# Designing a minibinder for the strand edge of FeoA

An arginine projects from a helix of FeoA, a ferrous iron transport system protein from Sphingomonadales, offering a binder both a charged tip and a long aliphatic stem. Beside it lie hydrophobic side chains and the edge of a β-strand.

Target sequence: MRLSDLPLRKAAHISEIDWSSLGEAEAKRLRELGFDEGVAIEALHSGSFFSRDPIAFRVGRMTVAIRRAQASAIRVALA

Starting minibinder, 66 residues: MIKIEFDLNDDYSVKAVFVDHLLDINVYDKETGERKIVILYPGVPELDLDEVKEKASELARSILAQ

Backbone model:
Amino acid sequence: MRLSDLPLRKAAHISEIDWSSLGEAEAKRLRELGFDEGVAIEALHSGSFFSRDPIAFRVGRMTVAIRRAQASAIRVALA
Amino acid sequence: MIKIEFDLNDDYSVKAVFVDHLLDINVYDKETGERKIVILYPGVPELDLDEVKEKASELARSILAQ
Repeated sequence: MRLSDLPLRKAAHISEIDWSSLGEAEAKRLRELGFDEGVAIEALHSGSFFSRDPIAFRVGRMTVAIRRAQASAIRVALA
Repeated sequence: MIKIEFDLNDDYSVKAVFVDHLLDINVYDKETGERKIVILYPGVPELDLDEVKEKASELARSILAQ
């Protein structure tokens, strides 16, 4: 499933990243943040009432918020 | 590249970088130095300082309240 479709509070791991669909600067930043196959990830609540931007994810000890379009470039498998 | 720094509150500070239309917002715990939150906004045509502070603060406070 795509990371953009991961239910809230469900633990998963990254199975694939379509790096070519991401902007170069954004892809570089996600690599620096440790996004890679096998990485554990969990969707968290966003406080935004707009709900379309951005979605927060727990990655290790850090929370990373990205837009839904970027999250759709990442595929996950449930734990 | 444009760098922006400001305090979110007494416990957290914000360092944001704007480059290549990517707004990269980082929130740090002041006591430990740990980076707690990263917010990435791609496709930003021009930097608006007040908007950055408003959006970063709103989202960061929401995440930290969880």

All structures and effects on binding here are computed, not measured, and reflect how a structure prediction model judges the interface.

In the starting design, the binder's fourth strand pairs with the target's strand: binder Lys36, Val38 and Leu40 make backbone hydrogen bonds to target Thr63 and Ala65. The target's arginine, Arg29, meets binder Asp24, Asn26 and Leu40. Each variant adds one binder mutation to the running best and is compared with it.

## The helix face and the paired strand

Binder Leu22, on the third strand, rests against target Ala25. What does Leu22→Lys do?

It is predicted to diminish binding. Lysine only grazes target Ala25 and Glu26, while binder Leu40 loses target Leu30 and binder Pro42 loses target Glu26. A flexible, charged side chain probably covers this helix less well than leucine, despite the nearby glutamate.

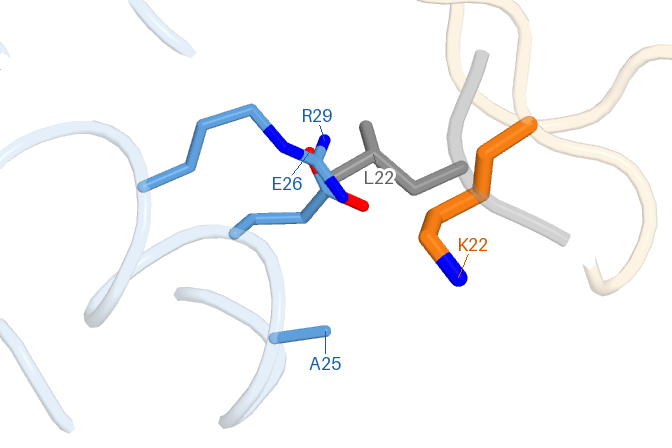
Leu22→Lys, with the old side chain in gray, the new one in orange, and target Ala25, Glu26 and Arg29 in blue. Dashes in these pictures mark polar contacts in a single prediction; some don't hold up in repeat predictions, and the text doesn't count them.

Binder Pro42, on the fourth strand, touches target Glu26, Arg67 and Gln70. How does Pro42→Ile fare?

The predicted effect is strongly negative. Isoleucine still touches Glu26 and Gln70 and gains a backbone hydrogen bond to Arg67, but binder Leu40 loses target Leu30. A branched hydrophobic group may fit poorly among these polar residues.

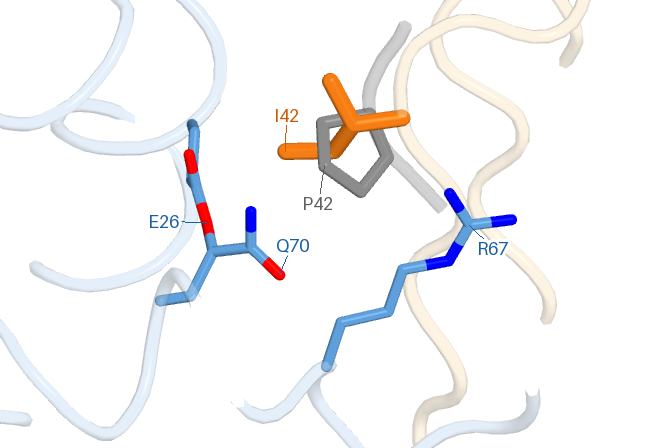
Pro42→Ile beside target Glu26, Arg67 and Gln70.

Within the paired strand, binder Val38 lies against target Leu33 and Met62. What follows from Val38→Ile?

Predicted binding is about the same. Isoleucine keeps the backbone bonds and also reaches target Val64, while binder Arg35 loses target Met62. The gain and loss may cancel.

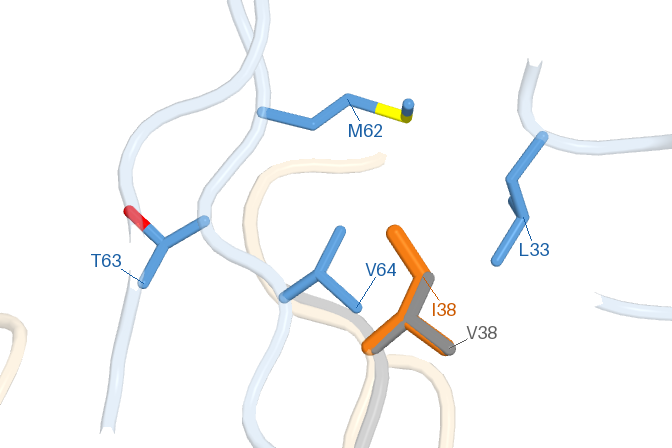
Val38→Ile with target Leu33, Met62, Thr63 and Val64.

Binder Asp24, on the third strand, forms a salt bridge with target Arg29. What is the effect of Asp24→Asn?

The variant matches the running best in silico. A hydrogen bond replaces the salt bridge, suggesting that a neutral polar partner suffices. Binder contacts elsewhere also shift from target Pro54 toward target Phe49, which complicates that reading.

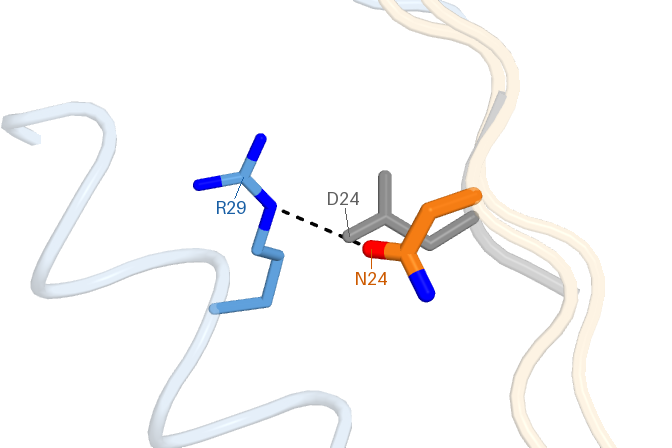
Asp24→Asn facing target Arg29.

What happens when Leu22→Met replaces the leucine lying on target Ala25?

The predicted effect is neutral. Methionine touches target Ala25 and Glu26, and binder Tyr41 picks up target Phe49, Phe50 and Arg67 without evident benefit. A similarly sized hydrophobic residue seems an adequate substitute.

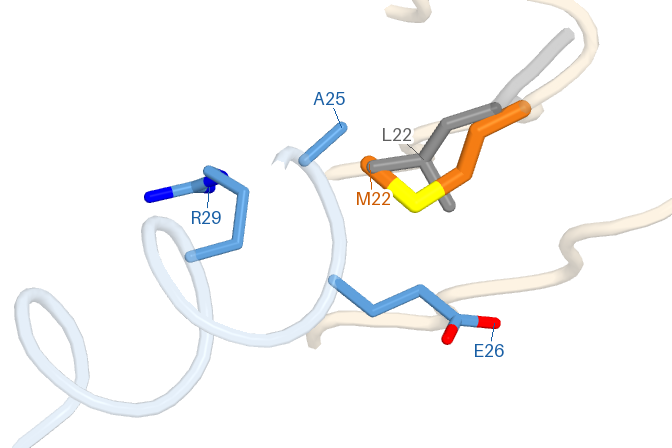
Leu22→Met near target Ala25, Glu26 and Arg29.

## The loop beside the target helix

Binder Asp20 sits in a loop and only brushes target Ala25. How does Asp20→Gln compare?

It performs about equally in silico. The longer glutamine settles against Ala25, but this peripheral contact apparently adds little.

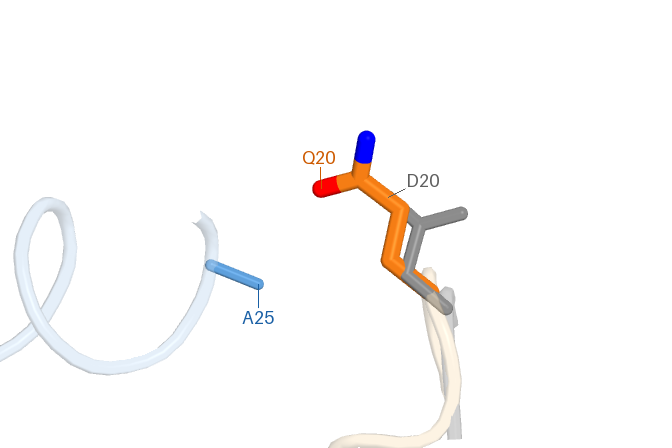
Asp20→Gln beside target Ala25.

And Asp20→Asn, at that same glancing contact with target Ala25?

Predicted binding again holds level. Asparagine makes no lasting target contact, so neither charge nor contact seems important here.

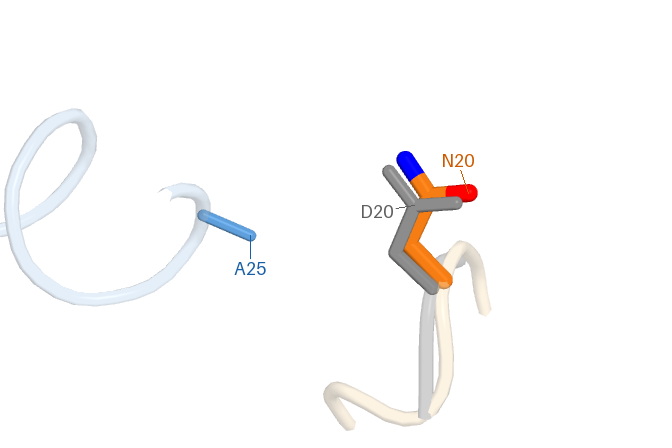
Asp20→Asn beside target Ala25.

## The end of the paired strand and the binder helix

The running best is still the starting design, with binder Pro42 against target Glu26, Arg67 and Gln70. What does Pro42→Asn do?

It is predicted to boost binding, and the variant becomes the running best. Asparagine touches Glu26 and Gln70 and makes a backbone hydrogen bond to Arg67, which binder Tyr41 now also contacts. Isoleucine makes that backbone bond too, so the bond alone cannot explain the gain. More likely, it helps when the side chain also suits the polar surroundings.

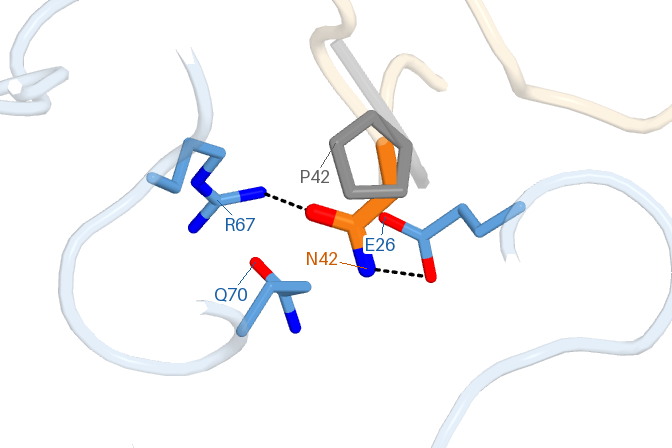
Pro42→Asn among target Glu26, Arg67 and Gln70.

Next door, binder Tyr41 leans on target Arg52, Pro54 and Arg67. What comes of Tyr41→Trp?

There is little predicted change. Tryptophan keeps Pro54 and Arg67, while new hydrogen bonds join binder Ser62 to target Ser46 and binder Gln66 to target Arg9 and His45. The larger ring seems to be accommodated without net advantage.

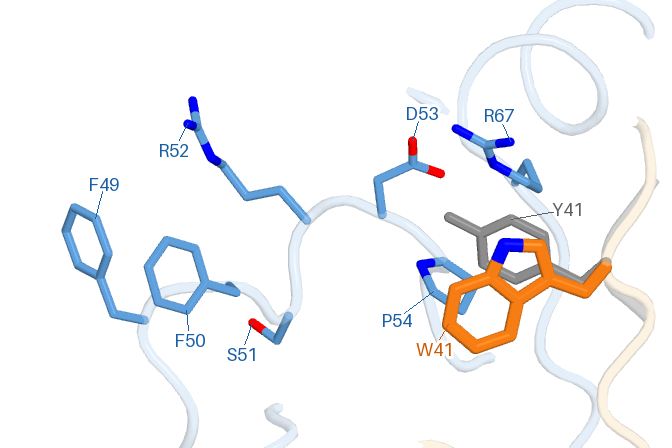
Tyr41→Trp with target Phe49, Phe50, Arg52, Pro54 and Arg67.

Leu59, on the binder's helix, now only skims target Pro54 and Ala65. How does Leu59→Asn fare?

It ties with the running best in silico. Asparagine contacts Pro54, and binder Gln66 meets target His45. This position apparently does not require a hydrophobic residue.

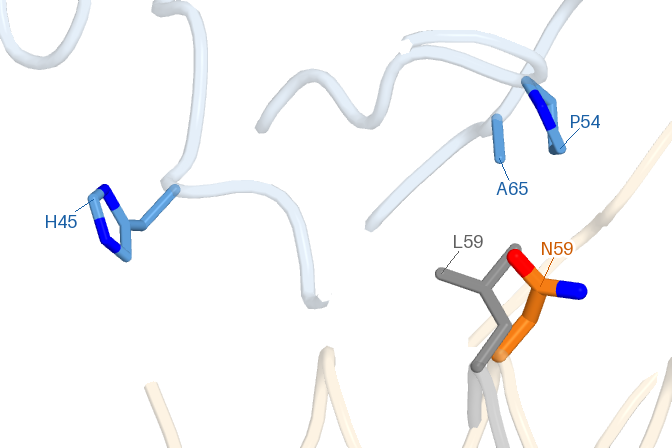
Leu59→Asn near target His45, Pro54 and Ala65.

## Around the rim of the interface

In the running best, binder Leu22 covers both target Ala25 and Glu26. What is the effect of Leu22→Tyr?

The variant underperforms in silico. Tyrosine touches the same residues, so the contacts do not explain the loss. Its bulky, rigid ring may sit less comfortably than leucine or methionine.

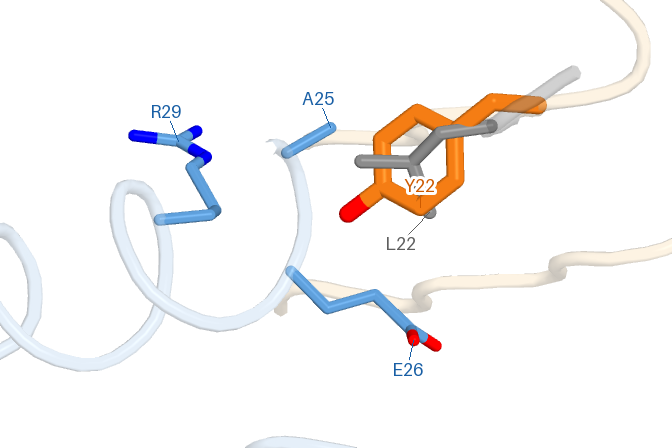
Leu22→Tyr with target Ala25, Glu26 and Arg29.

Binder His21, in the adjoining loop, has no persistent contact with the target. What does His21→Gly do?

The predicted effect is positive, and Gly21 joins Asn42 in the running best. Glycine makes no steady contact either. Elsewhere, binder Tyr41 gains a hydrogen bond to target Arg67, binder Gln66 meets target His45, and binder Ile63 trades target Thr63 for Ala65. The benefit is presumably indirect: glycine's backbone freedom may ease the loop and let the binder settle differently.

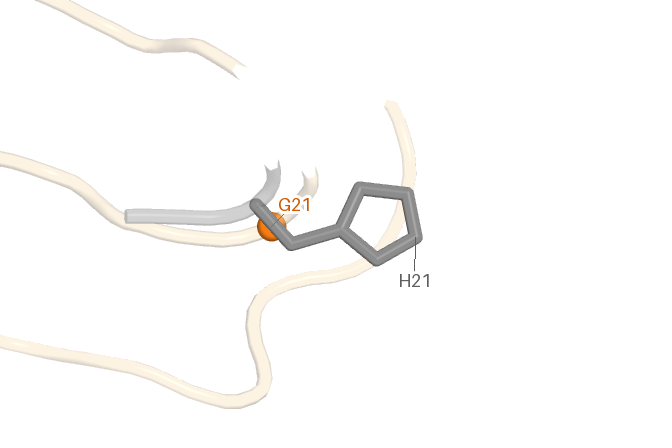
His21→Gly, with no target residue close enough to be drawn.

Binder Tyr41 now lies against target Pro54 and Arg67 and hydrogen-bonds to the latter. How does Tyr41→Phe compare?

It is predicted to diminish binding. Phenylalanine touches target Phe49, Arg52 and Arg67 but loses Pro54 and the hydrogen bond, and binder Ile63 loses target Ala65. The hydroxyl probably helps position the ring. Tryptophan also lacks it, but keeps Pro54 and is compared with a design that has no such bond.

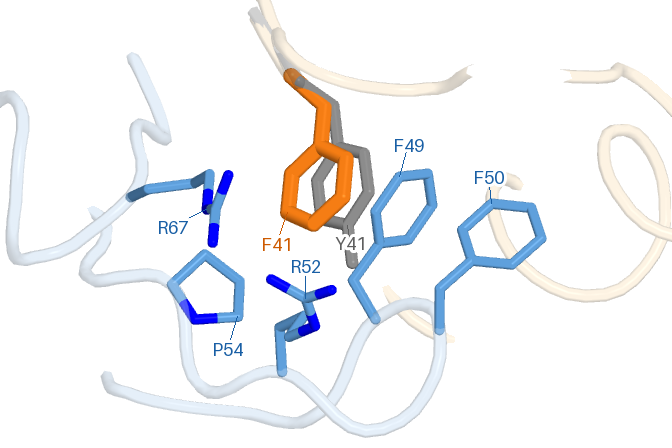
Tyr41→Phe among target Phe49, Phe50, Arg52, Pro54 and Arg67.

Binder Glu34, in the loop before the fourth strand, forms a salt bridge with target Arg61. What follows from Glu34→His?

Predicted binding hardly moves. Histidine makes only faint contact with Arg61, suggesting that the salt bridge contributes little, as is common for ion pairs exposed to water.

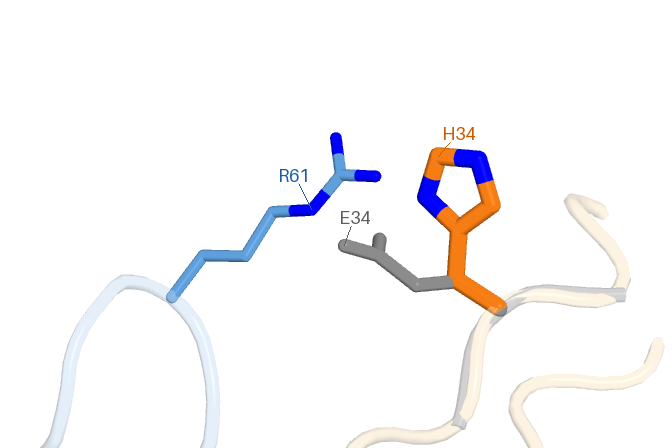
Glu34→His facing target Arg61.

Binder Leu22 still rests on target Ala25 and Glu26. What does Leu22→Pro do?

It underperforms by a wide margin in silico. Proline keeps only Ala25. Binder Asn26 and Leu40 both lose target Arg29, and binder Tyr41 loses target Pro54, although contacts appear with target Leu33 and Phe49. With its constrained backbone and no amide hydrogen, proline probably distorts the third strand and its neighbors.

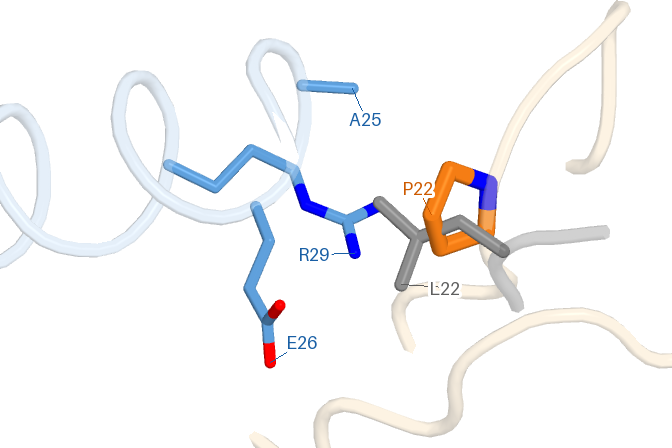
Leu22→Pro near target Ala25, Glu26 and Arg29.

Binder Asn42 now holds the target through a backbone hydrogen bond to Arg67. How does Asn42→Ser fare?

The predicted effect is neutral, so asparagine stays. Serine keeps that bond and adds hydrogen bonds to target Glu26 and Gln70. Either small polar residue seems to suit the site.

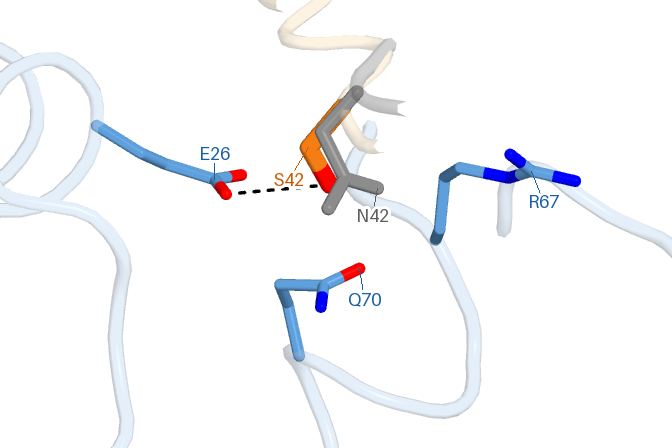
Asn42→Ser with target Glu26, Arg67 and Gln70.

## The whole interface

The overall best design is His21→Gly/Pro42→Asn. It far outperforms the starting design in silico, and its interface is predicted with confidence.

Final sequence: MIKIEFDLNDDYSVKAVFVDGLLDINVYDKETGERKIVILYNGVPELDLDEVKEKASELARSILAQ

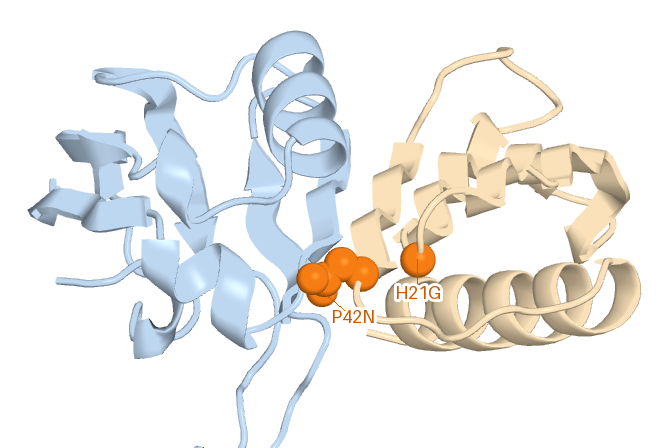
The final complex, with the target in pale blue, the binder in pale orange, and the mutations His21→Gly/Pro42→Asn as orange spheres.

The predictions favor a binder whose strand pairs with target Thr63 and Ala65, with hydrophobic side chains at binder positions 38 and 40 covering target Leu33, Leu30 and Ile66. Valine and isoleucine serve equally at 38. Polar residues at binder positions 24 and 26 meet target Arg29, and position 24 need not be charged.

On the binder's flanks, the predictions favor leucine or methionine at 22, tyrosine over phenylalanine at 41, and asparagine or serine at 42, along with glycine over histidine at loop position 21. The mutations tried at binder positions 20, 34 and 59 make little difference. The choices predicted to weaken binding, and so to avoid, are lysine or tyrosine at 22, phenylalanine at 41 and, above all, proline at 22 or isoleucine at 42.